Scientist: A glutamate on a strand of SoxZ, the thiosulfate oxidation carrier complex protein from Desulfosporosinus, meets a tyrosine, a serine and a leucine of our 63-residue minibinder.

The target sequence is MPYLTTGLLHSPSYEADKESCMLSVNISNDDTSTVAVQIEGFFQSGTAKMKYVEEFFTLTAGTVVLKNYFVPFSAFEFVFFVSSQAVEVSVWSKDANGNLTSAQLVEAEVSA

The starting binder is MELLKVEIAIHAEIDGKYVYKIIYDYIDDNGEESLLTIFVPDDIDDEMTEEEAVELLKKNIGN

A model of the two together, with the target as the first chain:
Amino acid sequence: MPYLTTGLLHSPSYEADKESCMLSVNISNDDTSTVAVQIEGFFQSGTAKMKYVEEFFTLTAGTVVLKNYFVPFSAFEFVFFVSSQAVEVSVWSKDANGNLTSAQLVEAEVSA
Amino acid sequence: MELLKVEIAIHAEIDGKYVYKIIYDYIDDNGEESLLTIFVPDDIDDEMTEEEAVELLKKNIGN
């Protein structure tokens, strides 16, 4: 099962406006069948990562979904478990006005 | 978005404060059922209400 991650991200806008830190996650199912998706969000507390959100859903073939997450943390990470390698994930930060500010790198990792 | 069910449970107690586990069952904008869980530390004397949980959901999806 593919496993994708943003890696640990640092929010430069966190100190300016903690209550408006948002992450937009776009997930596209390019497979020919329904896929399962699990999303897990973590924040860094000291030296540990603490899960604060998880979401599970299915996505029918050829469809796209947008998920938004509040990320009131200076350091955070999102992880995506997908049932197919044909699932694409793109992640964007938003500012206080809801404008997309930067694309975040999402890399595949092999969970052995 | 259509909220179908909200469940609230005490997940843990750390240093005399509860950590709540809130589970939302909802229909997303694609009409797909989604199961969302949020873990929230809270120092409120009273148990978290359904209304408070709904406000947290709105915050999480971009209030």

Colleague: The binder's third strand pairs with that target strand, backbone to backbone. All the structures and binding effects we discuss are computed, not measured.

Scientist: What does the first trial, arginine in place of binder Leu35, do?

Colleague: Predicted affinity is about unchanged, so the start remains the current lead. Either residue pairs with target Phe56 through its backbone, which may explain the tolerance.

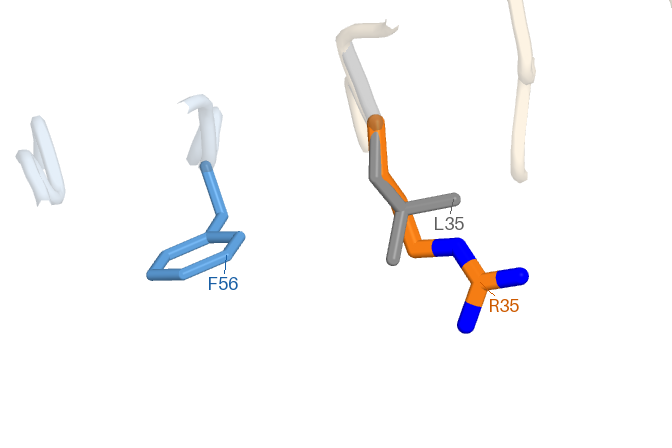
Arginine (orange) in place of Leu35 (gray), beside target Phe56 (blue). Dashes in these pictures mark polar contacts in a single prediction; the text counts only contacts that most of the models share.

Scientist: And isoleucine in place of Glu32, with threonine in place of Ile61?

Colleague: Predicted affinity increases, and both substitutions carry forward. On the third strand, position 32 trades a hydrogen bond to target Thr58 for packing against target Phe57 and Val65, a nonpolar patch suited to isoleucine. Nearby, binder Asn30 gains contacts with target Val65 and Leu66. Helix position 61 only grazes target Met22 and Asn68 either way. The new packing is a plausible cause, but neither substitution is tested alone.

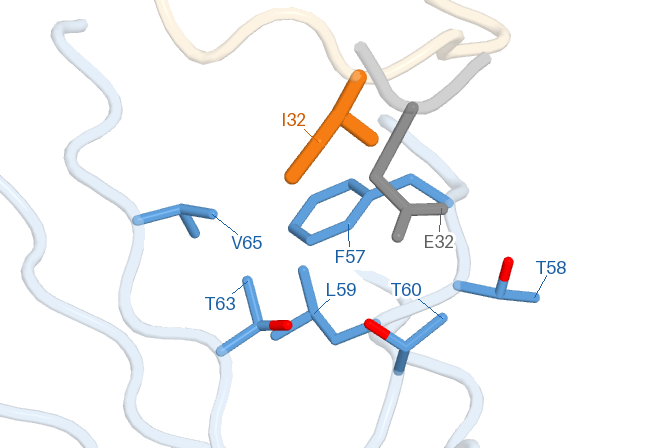
Isoleucine in place of Glu32, near target Phe57, Thr58 and Val65.

Scientist: What about lysine in place of Glu7, plus arginine in place of Leu35?

Colleague: The pair is predicted to be harmless, but is not kept. Position 7, on the first strand, has no lasting target contact, and position 35 retains its backbone bond.

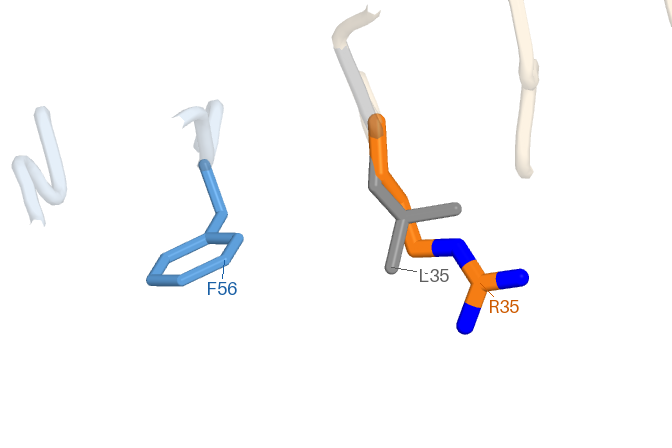
Arginine in place of Leu35, next to target Phe56.

Scientist: Isoleucine in place of Thr37?

Colleague: Predicted affinity holds steady, and threonine stays. Both branched residues lie against target Glu54 and pair with its backbone, so the hydroxyl seems dispensable.

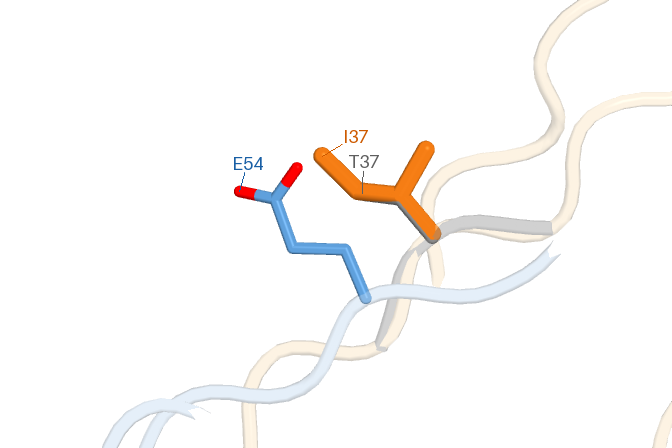
Isoleucine in place of Thr37, beside target Glu54.

Scientist: How does isoleucine in place of Leu35 fare?

Colleague: It is predicted to be harmless, leaving the current lead as it is. The backbone bond to target Phe56 again survives a change of side chain.

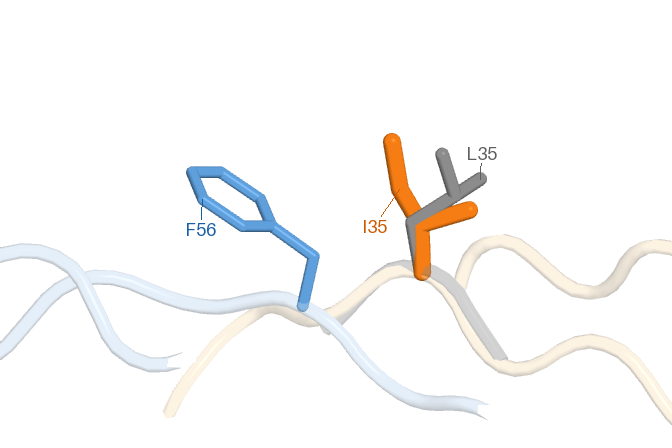
Isoleucine in place of Leu35, with target Phe56.

Scientist: In the loop before that strand, what about glycine in place of Asn30?

Colleague: Predicted affinity hardly moves, so asparagine stays. Glycine gives up packing with target Val65 and a hydrogen bond to the backbone of target Leu66. Binder Tyr26 gains a hydrogen bond to target Lys67, perhaps compensating.

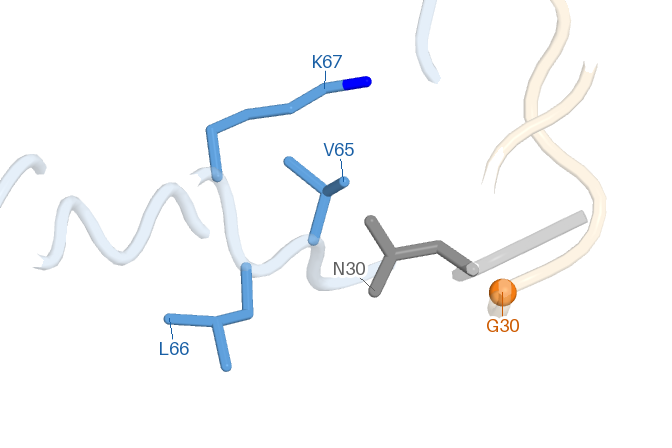
Glycine in place of Asn30, near target Val65, Leu66 and Lys67.

Scientist: And phenylalanine in place of Asn60, on the helix?

Colleague: Predicted affinity is much the same, and it is not adopted. The ring adds packing against target Tyr52 and Phe70 while the backbone bond to Phe70 persists, but the extra contact brings no evident gain.

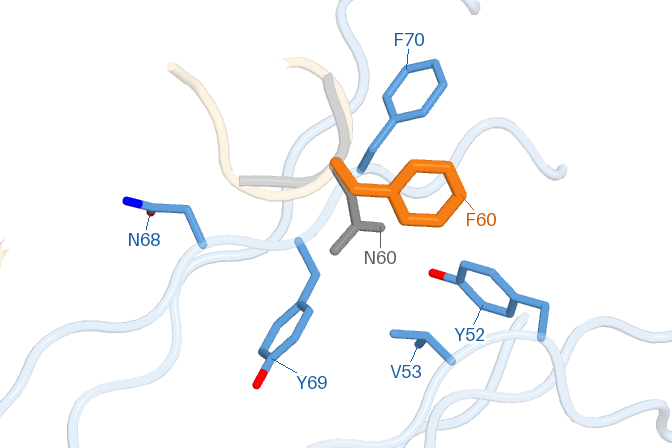
Phenylalanine in place of Asn60, near target Tyr52, Tyr69 and Phe70.

Scientist: What happens with histidine in place of Leu36?

Colleague: Predicted affinity decreases sharply, so leucine stays. It rests against target Glu55 from the middle of the pairing strand, whereas the variant has no reliable modelled placement. A rigid, polar ring may fit poorly where leucine can cover the glutamate's carbon chain.

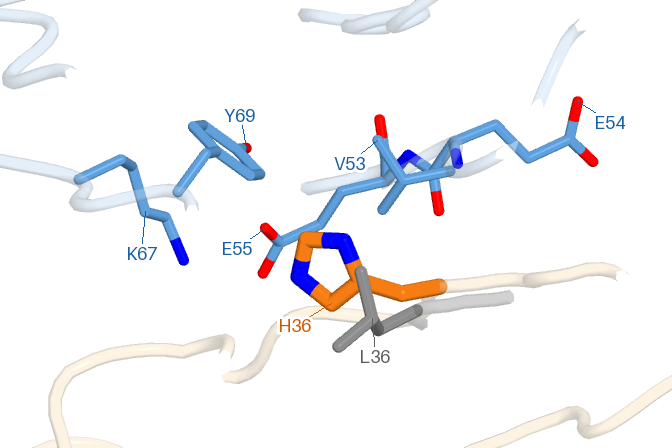
Histidine in place of Leu36, overlaid on the earlier pose near target Val53, Glu55 and Lys67.

Scientist: Valine in place of Leu56?

Colleague: That is predicted to be helpful, and it joins the current lead. Neither residue at this helix position steadily touches the target, and the only changes elsewhere are lost contacts, so the contacts don't explain the gain.

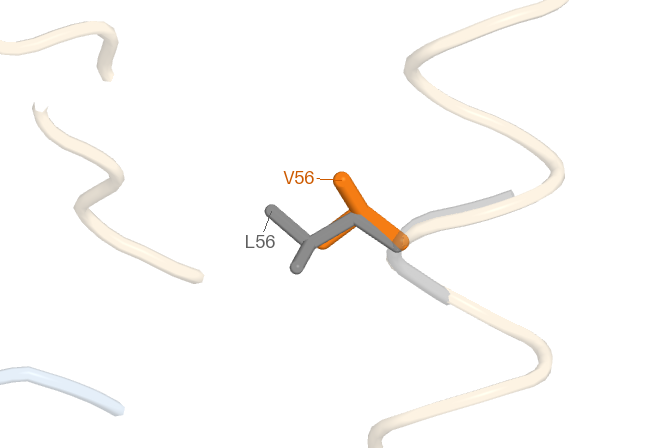
Valine in place of Leu56, with no target residue close enough to draw.

Scientist: What about leucine in place of Glu33, with isoleucine in place of Thr61?

Colleague: Together they are predicted to be harmful, and both are dropped. Position 33 brushes target Phe57, and as leucine also Phe56, while position 61 remains marginal. This undoes half of the earlier pair, but the loss could come from either substitution.

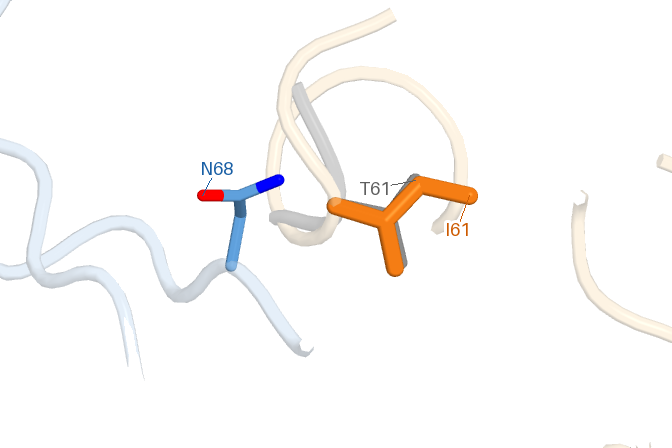
Isoleucine in place of Thr61, beside target Asn68.

Scientist: On the second strand, isoleucine in place of Val19?

Colleague: Predicted affinity stays level, and valine remains. Neither side chain makes sustained contact with the target.

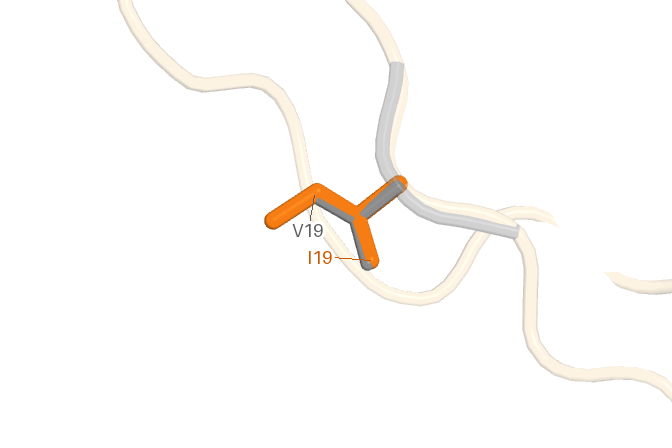
Isoleucine in place of Val19, with no target residue in drawing range.

Scientist: And isoleucine in place of Thr37, now on this lead?

Colleague: Once more it is predicted to be harmless and is not kept. Packing and backbone pairing with target Glu54 are preserved.

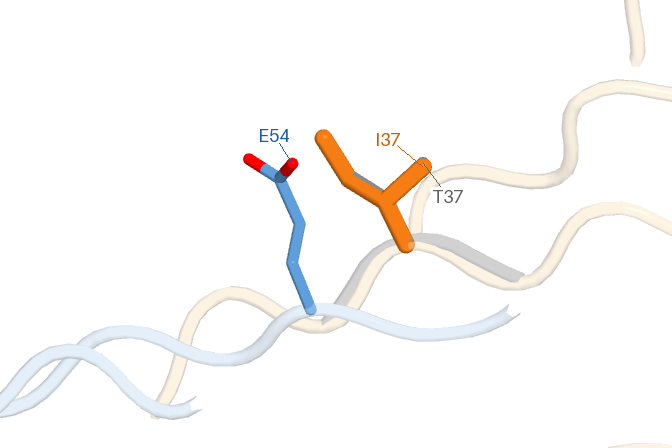
Isoleucine in place of Thr37, alongside target Glu54.

Scientist: What does valine in place of Asp28 do?

Colleague: It is predicted to be very harmful, so aspartate stays. From the second strand, Asp28 forms a salt bridge with target Lys67, despite lying near the like-charged target Glu55. Valine cannot make that bridge, which may be why no dependable bound arrangement emerges.

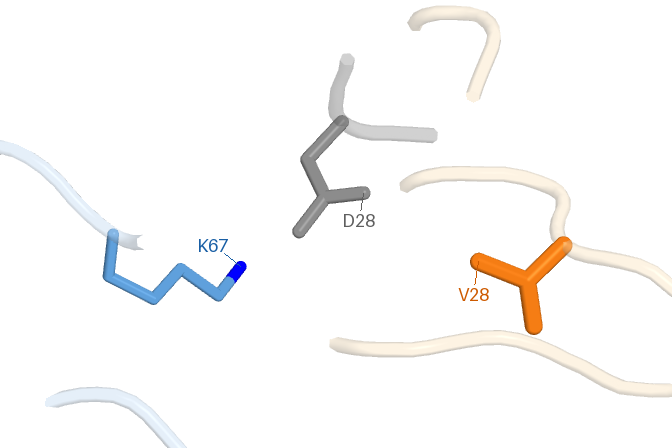
Valine in place of Asp28, overlaid on the earlier pose beside target Lys67.

Scientist: Tryptophan in place of Ser34?

Colleague: Predicted affinity decreases steeply, and serine is retained. It hydrogen-bonds to target Glu55 and nestles against that residue and target Phe57. With tryptophan the modelled complex is uncertain; the bulky ring probably crowds this spot, besides removing the hydroxyl.

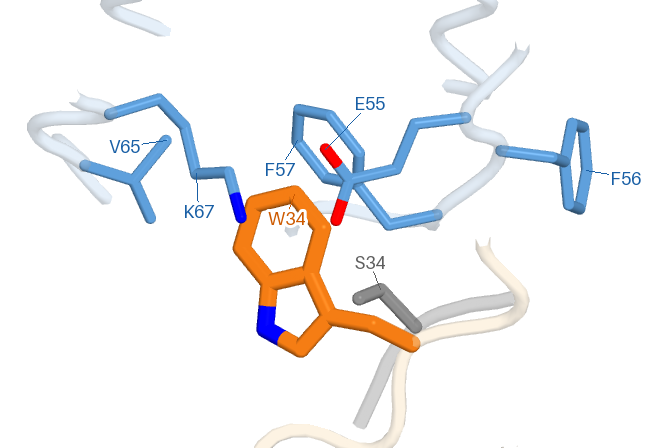
Tryptophan in place of Ser34, among target Glu55, Phe57, Val65 and Lys67.

Scientist: How about valine in place of Gly62?

Colleague: Predicted affinity decreases, so glycine stays. This terminal loop position skims target Met22, and as valine also Asn68. Such faint contacts explain little, though the loop may need glycine's flexibility.

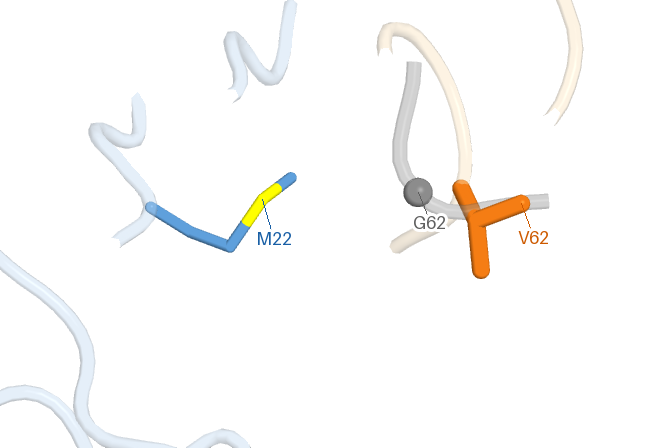
Valine in place of Gly62, near target Met22.

Scientist: And lysine in place of Ile38?

Colleague: That is predicted to be harmful and is discarded. Isoleucine, on the pairing strand, lightly touches target Tyr52 and Val53. Lysine packs more fully against Val53, but binder Asn60 loses its backbone bond to target Phe70, which may outweigh that.

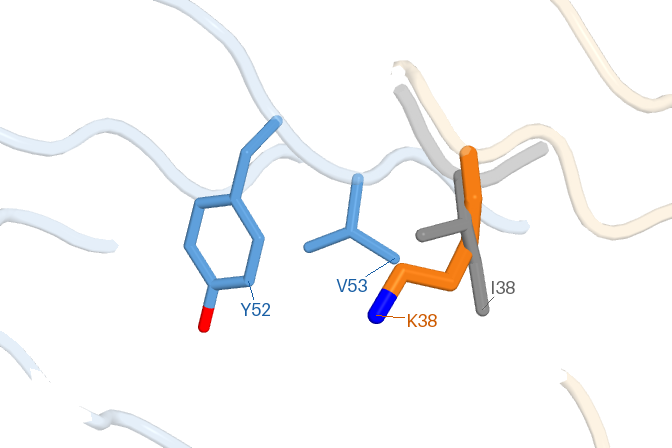
Lysine in place of Ile38, beside target Tyr52 and Val53.

Scientist: Farther along that strand, lysine in place of Asp42?

Colleague: Predicted affinity increases, making this the current lead. Neither residue has a persistent target partner, so direct contacts give no explanation. Reversing the charge might suit the acidic binder's approach to a site bearing several glutamates.

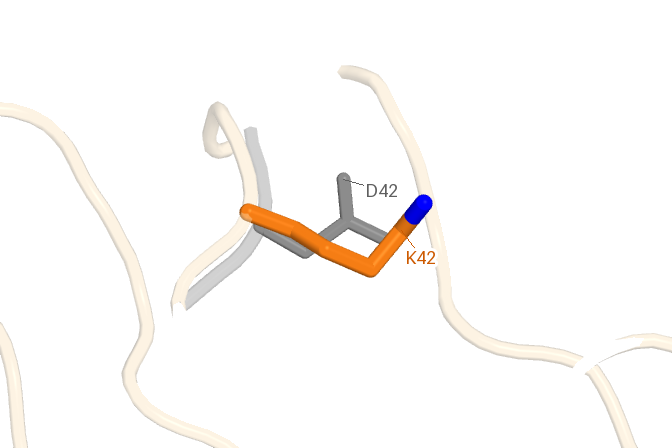
Lysine in place of Asp42, with no target residue near enough to show.

Scientist: What about valine in place of Asn60?

Colleague: Predicted affinity is essentially unaltered, and asparagine stays. As with phenylalanine, the backbone bond to target Phe70 survives.

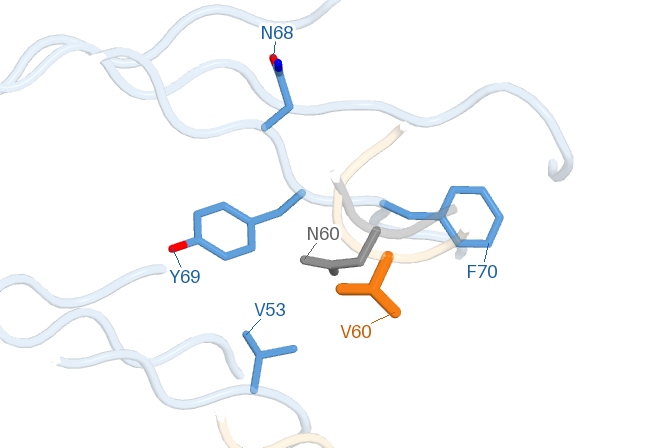
Valine in place of Asn60, near target Asn68, Tyr69 and Phe70.

Scientist: Which design is best overall?

Colleague: The one carrying Ile32, Lys42, Val56 and Thr61, with predicted affinity far above that of the start.

Its sequence is MELLKVEIAIHAEIDGKYVYKIIYDYIDDNGIESLLTIFVPKDIDDEMTEEEAVEVLKKNTGN

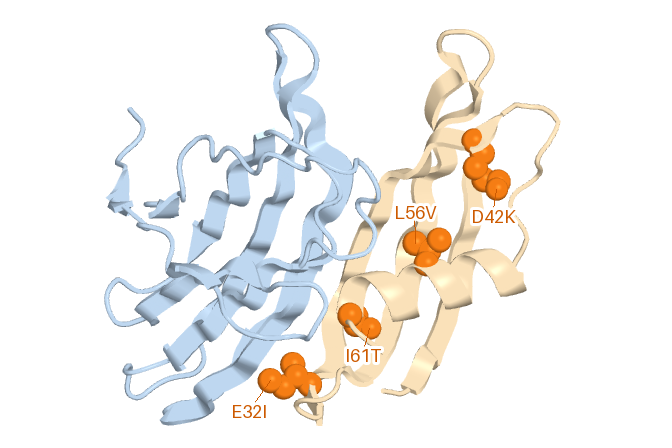
The final complex, with the target pale blue, the binder pale orange and side chains that differ from the start as orange spheres.

Scientist: So what does this target want from a binder?

Colleague: The predictions favor a strand whose positions 35, 37 and 39 pair with the backbone of target Phe56, Glu54 and Tyr52, plus a backbone bond from helix position 60 to target Phe70. Positions 35, 37 and 60 tolerate the side chains tried.

Around target Glu55, they favor a small hydrogen-bonding residue at binder position 34 and an aliphatic one at 36, with binder Tyr26 adding a hydrogen bond. An acid at 28 complements target Lys67, and binder Lys59 bridges to target Glu19. Nonpolar Ile32 covers target Phe57 and Val65, though its predicted benefit is seen only together with Thr61. Away from direct contact, lysine at 42 and valine at 56 are preferred.

Above all, the predictions argue against bulk at 34, histidine at 36 and trading the acid at 28 for valine, and less strongly against lysine at 38 or valine at 62.